The target is carbon monoxide dehydrogenase subunit G from Bacteroidota.

Target sequence: MQLTGSHVVNAPVQTIWAMLMDTDVLAQIVPAVSRLEKVAENEYKAIAEIKLGPVSGSFSGSLSLADIRENEGYTLLVKQNSKIGNADATVNMALKPVGDNQTEVSFDGNARLSGLLARTGQRVISGVATTLTKQFFENLEGAVANAQ

Starting binder: GDDDEEEEEKEEKLEKKMEKALKALLKKFNKFLKDIAKGGKNPKQKKIIKKYKKIGGKAAIIVILFKALPIFLIKALFVVVAVADDVADD

Folding the sequences together gives this model.
């Protein structure tokens, strides 16, 4: 499963980097996360209770920032374990100055499913990645227009 | 045989449950993106957007959208796990 994209933002790379690395915003803008616990520098445990129709349960997973290169990029690592398999995701964020006061921001996300999740989950998640990417860029163009 | 057909039916039901839950998540994602792009819908979102506009001006909303994308990928993975885990308990 692959999720990729890029966009040129009209701001200096240092300004974009400062906003991206503010982890406090991550906790405040993630709806439906019941608790986010810092367990080490750049490492977090997320805990949420979920009910989705006939499905109920809790999730606990880890979030970490790795390969941090100041003003250049970082990797977000996600791990979720369950009794029927594991789900892991990697999202690479990269910044590249491309002009006066312009920065290309890009992402490359990949997810791996194992165990019982791999067969059915892989098919479903690939369709979701396509839709997430489409929705993201459609709304990004609206945000650029509104930002004036 | 019959065993193959029965197992295929169970896999189809699982896939449909995953798709239904993920469709709901995608609708929430699209709404969240639209709300942020318009400057926030609730006081918490507006406060964060205002904080970031002091740092990055017009770039703030765009950066917030980039921060949100991996979070919704994570939620999609959780939904798949939760649906599959529920079916396995049956």
């Amino acid at each position: 499963m692959q999720l990729t994209g890029s966009h040129v933002v009209n701001a200096p790379v240092q300004t974009i980097w400062a906003m991206l690395m503010d982890t406090d915003v991550l906790a405040q803008i993630v709806p439906a996360v019941s608790r986010l616990e810092k367990v080490a520098e750049n490492e977090y445990k997320a805990i949420a209770e979920i009910k989705l129709g006939p499905v109920s349960g809790s999730f606990s997973g880890s979030l970490s920032l790795a390969d941090i290169r100041e003003n250049e990029g970082y990797t977000l690592l996600v791990k979720q374990n369950s009794k029927i398999g594991n789900a892991d995701a990697t999202v690479n964020m990269a910044l590249k100055p491309v002009g006066d006061n312009q920065t290309e921001v890009s992402f490359d996300g990949n997810a791996r499913l194992s165990g019982l999740l791999a067969r059915t989950g892989q098919r479903v998640i690939s369709g979701v990645a396509t839709t997430l990417t489409k929705q993201f860029f459609e709304n990004l163009e609206g945000a650029v227009a509104n930002a004036q | 045989g019959d065993d193959d057909e029965e197992e295929e039916e169970k896999e189809e039901k699982l896939e449909k449950k995953m798709e239904k839950a993920l469709k709901a998540l995608l609708k929430k994602f699209n709404k969240f993106l639209k709300d942020i792009a318009k400057g926030g819908k609730n006081p918490k979102q507006k406060k964060i957007i205002k904080k970031y506009k002091k740092i990055g001006g017009k770039a703030a909303i765009i950066v917030i959208l980039f921060k949100a994308l991996p979070i919704f990928l994570i939620k999609a993975l959780f939904v798949v796990v939760a649906v599959a885990d529920d079916v396995a308990d049956d």

All structures and binding changes here are computed, and none has been confirmed by measurement.

## Position 37

What does A37S do in the binder's first helix? Predicted binding is unchanged. Serine keeps alanine's contact with the target's A143, and losing a backbone hydrogen bond to N146 has no evident cost. The starting design remains the running best.

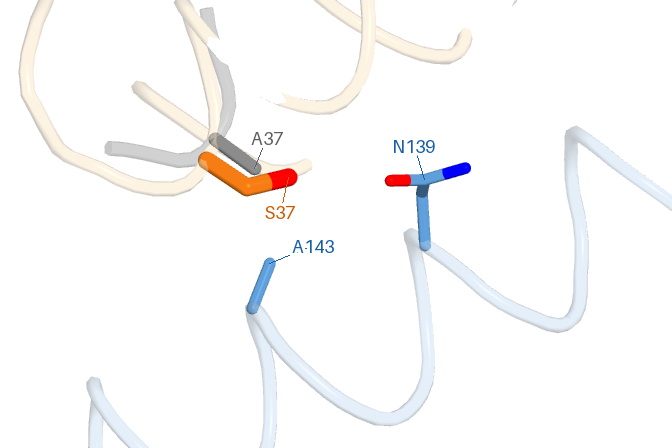
A37S beside target N139 and A143, with the old side chain gray, the new one orange and target residues blue. Here and below, any dashes link polar atoms that lie close in one sampled model; the description keeps to bonds found in a majority of the models.

## Positions 66, 75 and 81

How does F66L+K75G+V81A fare in the third helix? It comes out about level in the prediction. Leucine retains the target's V105 and F136 but loses H7, M93 and F107. Binder positions 75 and 81 had little contact to lose, and A81 now meets target Q80. The mutant is set aside.

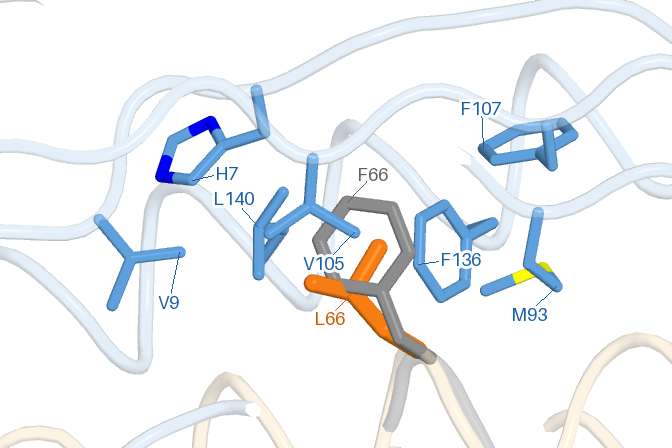
F66L among target H7, M93, V105, F107 and F136.

## Positions 26, 48 and 59

What comes of L26G+I48M+A59R, one change per helix? It is expected to reduce affinity. Glycine gives up leucine's packing against the target's V128, T131 and L132, while methionine keeps I29 but loses V25 and Q28. Arginine adds hydrogen bonds to the target backbone at N10 and A147. Lost packing may outweigh that gain, though no change is tested alone.

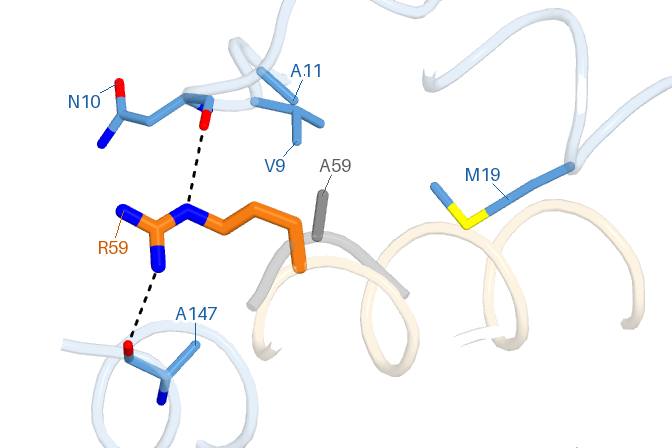
A59R near target V9, N10, A11 and A147.

## Position 84

What is the effect of A84W, late in the third helix? The mutant comes out behind in the prediction. Alanine only grazes the target's I84 and L117, whereas tryptophan lies against both and L116. Added contact does not explain the decline, though the bulky ring may fit this loop surface poorly.

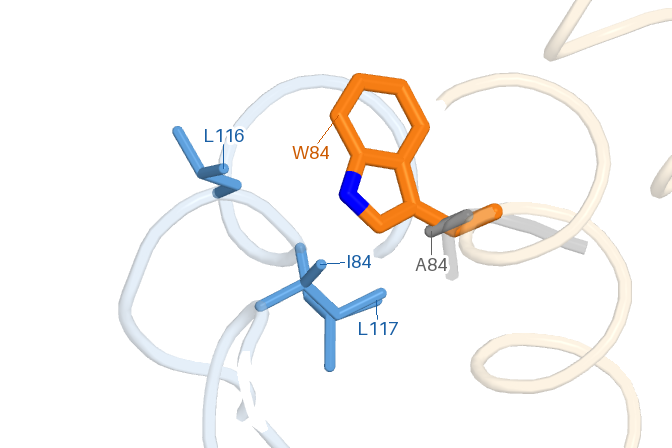
A84W beside target I84, L116 and L117.

## Positions 11, 22 and 30

How does the first helix respond to E11G+L22R+N30Y? Predicted binding is reduced. Glycine removes salt bridges to the target's R119 and R123, and tyrosine loses asparagine's hydrogen bond to N139. Arginine puts a charge where leucine lay against target V124 and V128, keeping only V128. Any of these could contribute.

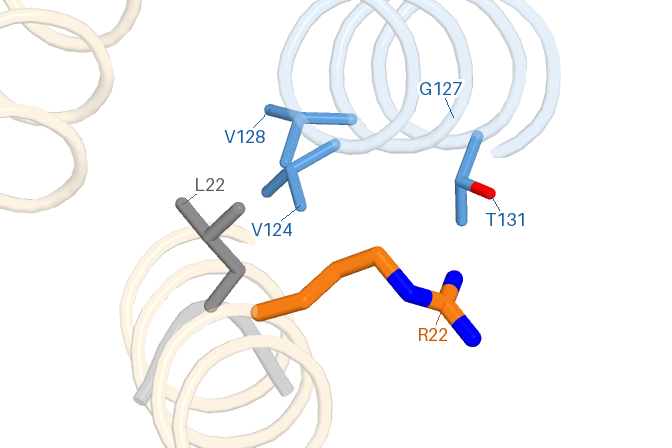
L22R near target V124, V128 and T131.

## Position 70

What happens with P70Q, midway along the third helix? It is expected to enhance affinity. Proline rests on the target's L76 and V91, while glutamine reaches Y74 and M93 and hydrogen-bonds to Y74. That polar pairing may explain the gain, as may restoring the helix backbone hydrogen bond that proline cannot donate. This mutant becomes the running best.

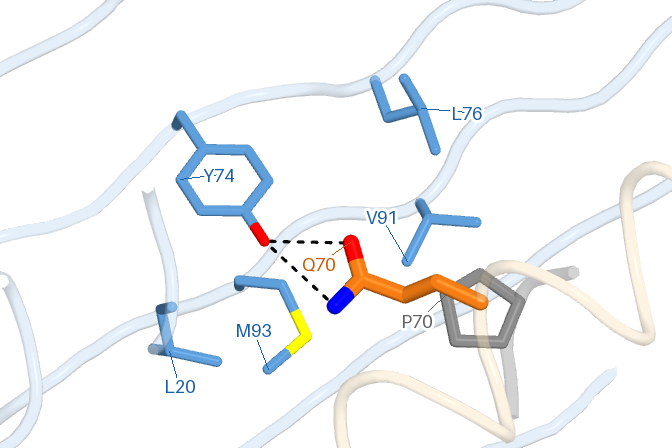
P70Q among target Y74, L76, V91 and M93.

## Position 24

What does A24L do in the first helix? The prediction hardly moves. Both side chains touch the target's L52, so the extra bulk finds no new partner. The running best keeps alanine.

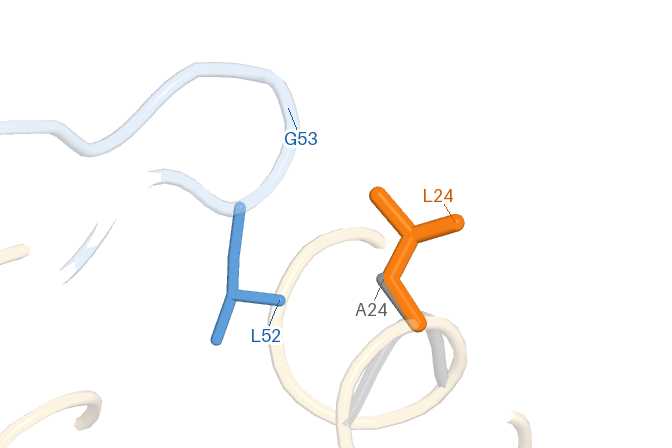
A24L beside target L52 and G53.

## Position 78

How does F78N fare in the third helix? Predicted binding is essentially unchanged. Phenylalanine spreads across the target's strand residues A46, A48, S60, G61 and Q80, while asparagine simply hydrogen-bonds to Q80. That bond may offset the lost packing, but the change is not kept.

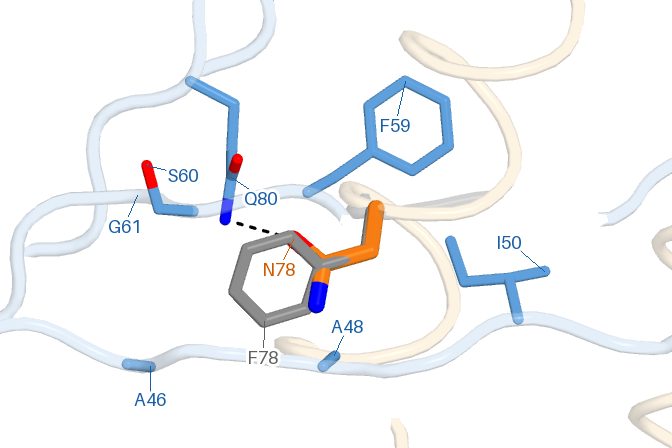
F78N near target A46, A48, S60, G61 and Q80.

## Position 22

What follows from L22E in the first helix? The mutant falls behind the running best in the prediction. Glutamate still touches the target's V128, but a charge probably suits that nonpolar surface poorly, as the earlier mutant containing L22R also suggests. A salt bridge from binder E7 to target R119 disappears too.

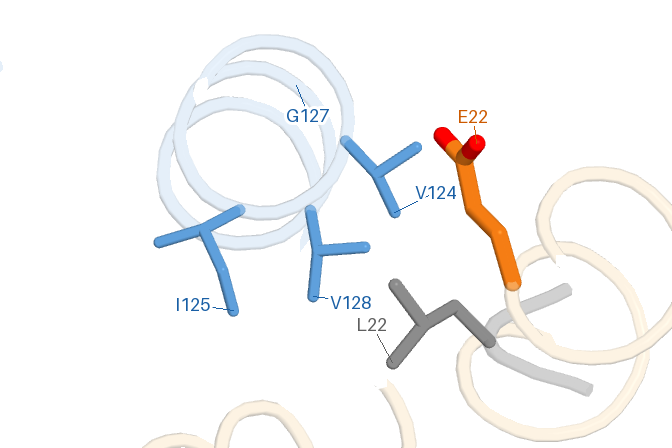
L22E near target V124, I125 and V128.

## Positions 73, 75 and 86

What does L73I+K75A+D86Q bring to the third helix? Predicted binding is improved. Position 73 shifts from the target's L3 to V91, and glutamine meets V55, where aspartate had no steady contact in the running best. Alanine gives up lysine's hydrogen bonds to the target backbone at V30, P31 and A32. Better nonpolar packing may be responsible, but no single change can be credited. All three join P70Q in the running best.

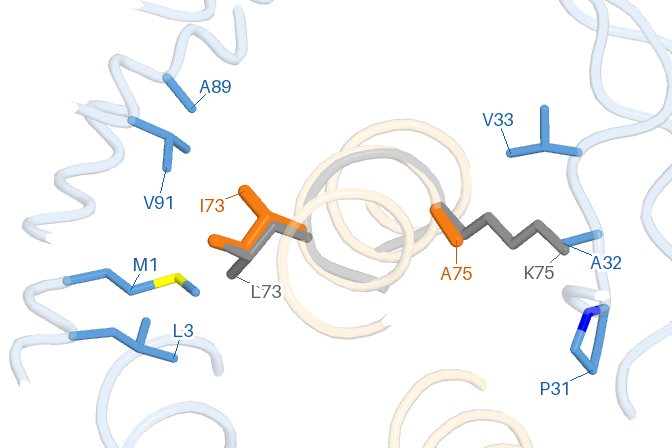
K75A and L73I with target L3, P31, A32, V33 and V91.

## Positions 59, 69 and 78

Where does A59N+L69M+F78N, all in the third helix, stand? It is expected to reduce affinity. N59 hydrogen-bonds to the target's N10 backbone, methionine adds L3 to leucine's partners, and N78 again trades broad packing for a bond to Q80. F78N alone was neutral in an earlier background, so the cause is unclear.

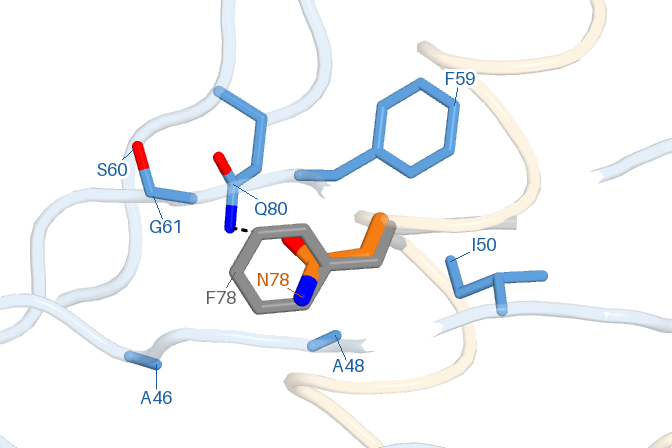
F78N near target A46, A48, F59, S60 and Q80.

## Position 44

What does K44Q do in the second helix? It leaves predicted binding much the same. Lysine and glutamine both lean on the target's I29, suggesting the charge matters little here. Lysine stays.

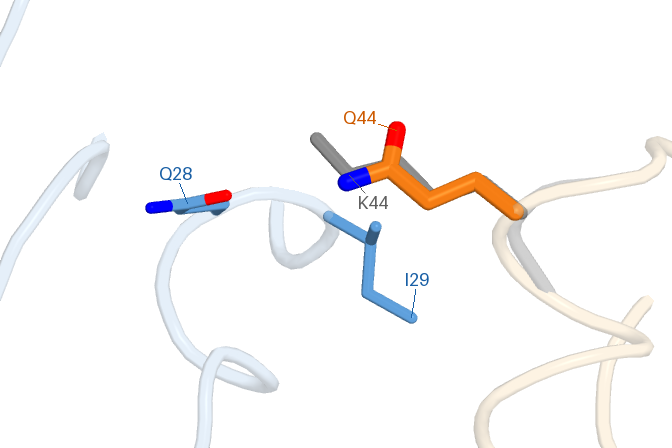
K44Q beside target Q28 and I29.

## Position 74

How does I74V compare in the third helix? The prediction is about even. Isoleucine touches the target's L63 and L76, and the shorter valine meets V78 instead. One nonpolar contact seems to substitute for another, and the running best stands.

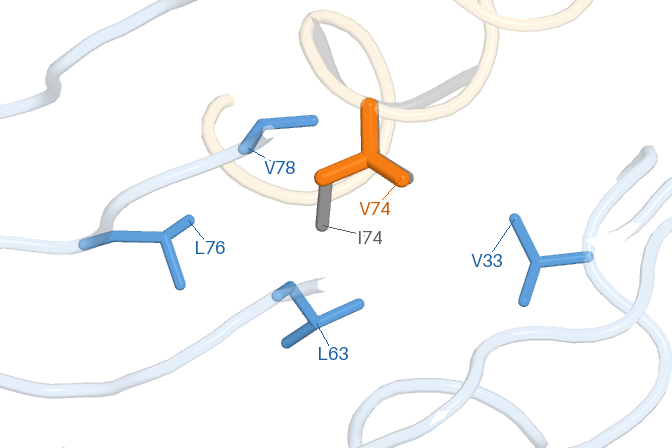
I74V among target L63, L76 and V78.

## Positions 37, 78 and 82

What is the result of A37M+F78L+A82S? Predicted binding is unchanged. Methionine extends from the target's A143 to N139 and G142, leucine keeps only S60 and Q80 of phenylalanine's partners, and serine stays against F59. Gains and losses may cancel, and none of the changes is kept.

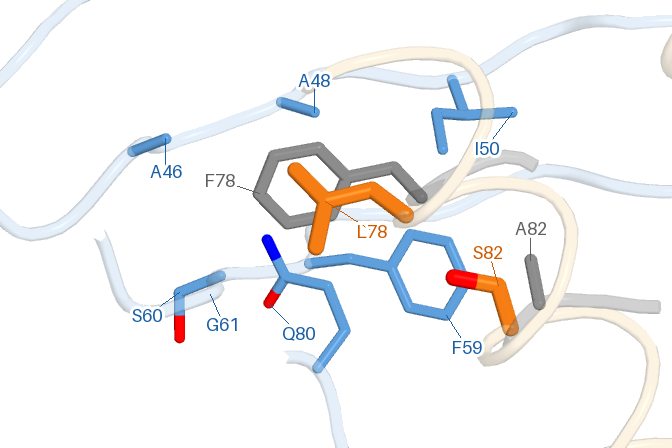
F78L and A82S near target F59, S60 and Q80.

## Positions 25, 30 and 37

How does L25F+N30D+A37M fare in the first helix? It comes out behind in the prediction. Phenylalanine touches the target's L52 as leucine did, and methionine repeats its wider reach. Aspartate loses the hydrogen bond to target N139, as does the backbone of binder K34. N30Y also lost that bond in a mutant predicted to be weaker, making position 30 a suspect, though neither case isolates it.

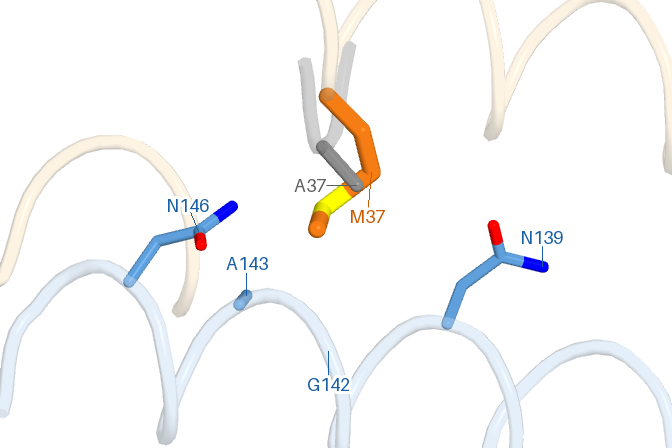
A37M near target N139, G142, A143 and N146.

## Positions 32, 70 and 73

What happens with F32L+Q70W+I73Q? Predicted binding is sharply reduced. Leucine keeps the target's I29 and V30 but loses P31. Tryptophan forfeits the hydrogen bond to Y74 and sits among target L20, V91, M93 and F107, while Q73 leaves V91 for M1 and L3. Crowding and a polar group in nonpolar surroundings are plausible causes that cannot be separated here.

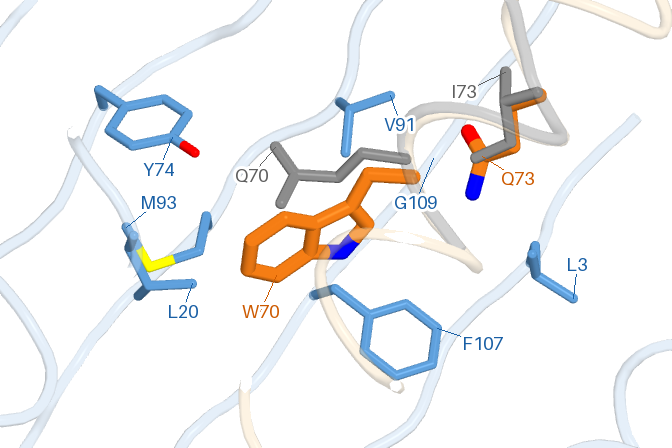
Q70W and I73Q among target L3, Y74, V91, M93 and F107.

## The design and its target

The best design overall carries P70Q+L73I+K75A+D86Q and comes out ahead of the start in the prediction, with a confidently modelled interface.

Final binder: GDDDEEEEEKEEKLEKKMEKALKALLKKFNKFLKDIAKGGKNPKQKKIIKKYKKIGGKAAIIVILFKALQIFIIAALFVVVAVADQVADD

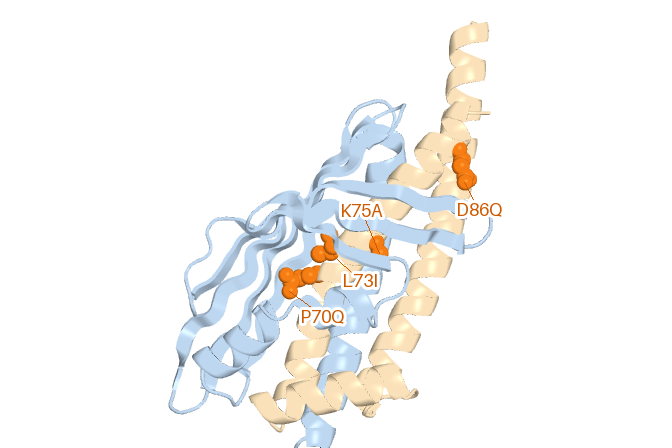
The final complex, with the target pale blue, the binder pale orange and side chains that differ from the start as orange spheres.

The predictions favor a largely nonpolar third helix, with binder F66, L69, I73 and I74 against target strand residues such as L76, V91 and F107, and Q70 hydrogen-bonding to target Y74. A75 and Q86 are favored together with I73. Binder positions 74 and 78 tolerate smaller side chains, and 24, 37 and 44 gain nothing from the replacements tried.

On the first helix, the predictions favor leucine at 22 against target V128. With less certainty, they favor L26 against target L132, N30 bonded to target N139, and acidic E11 facing target R119. They discourage charge at binder position 22, tryptophan at 84 and, most strongly, the combination F32L+Q70W+I73Q.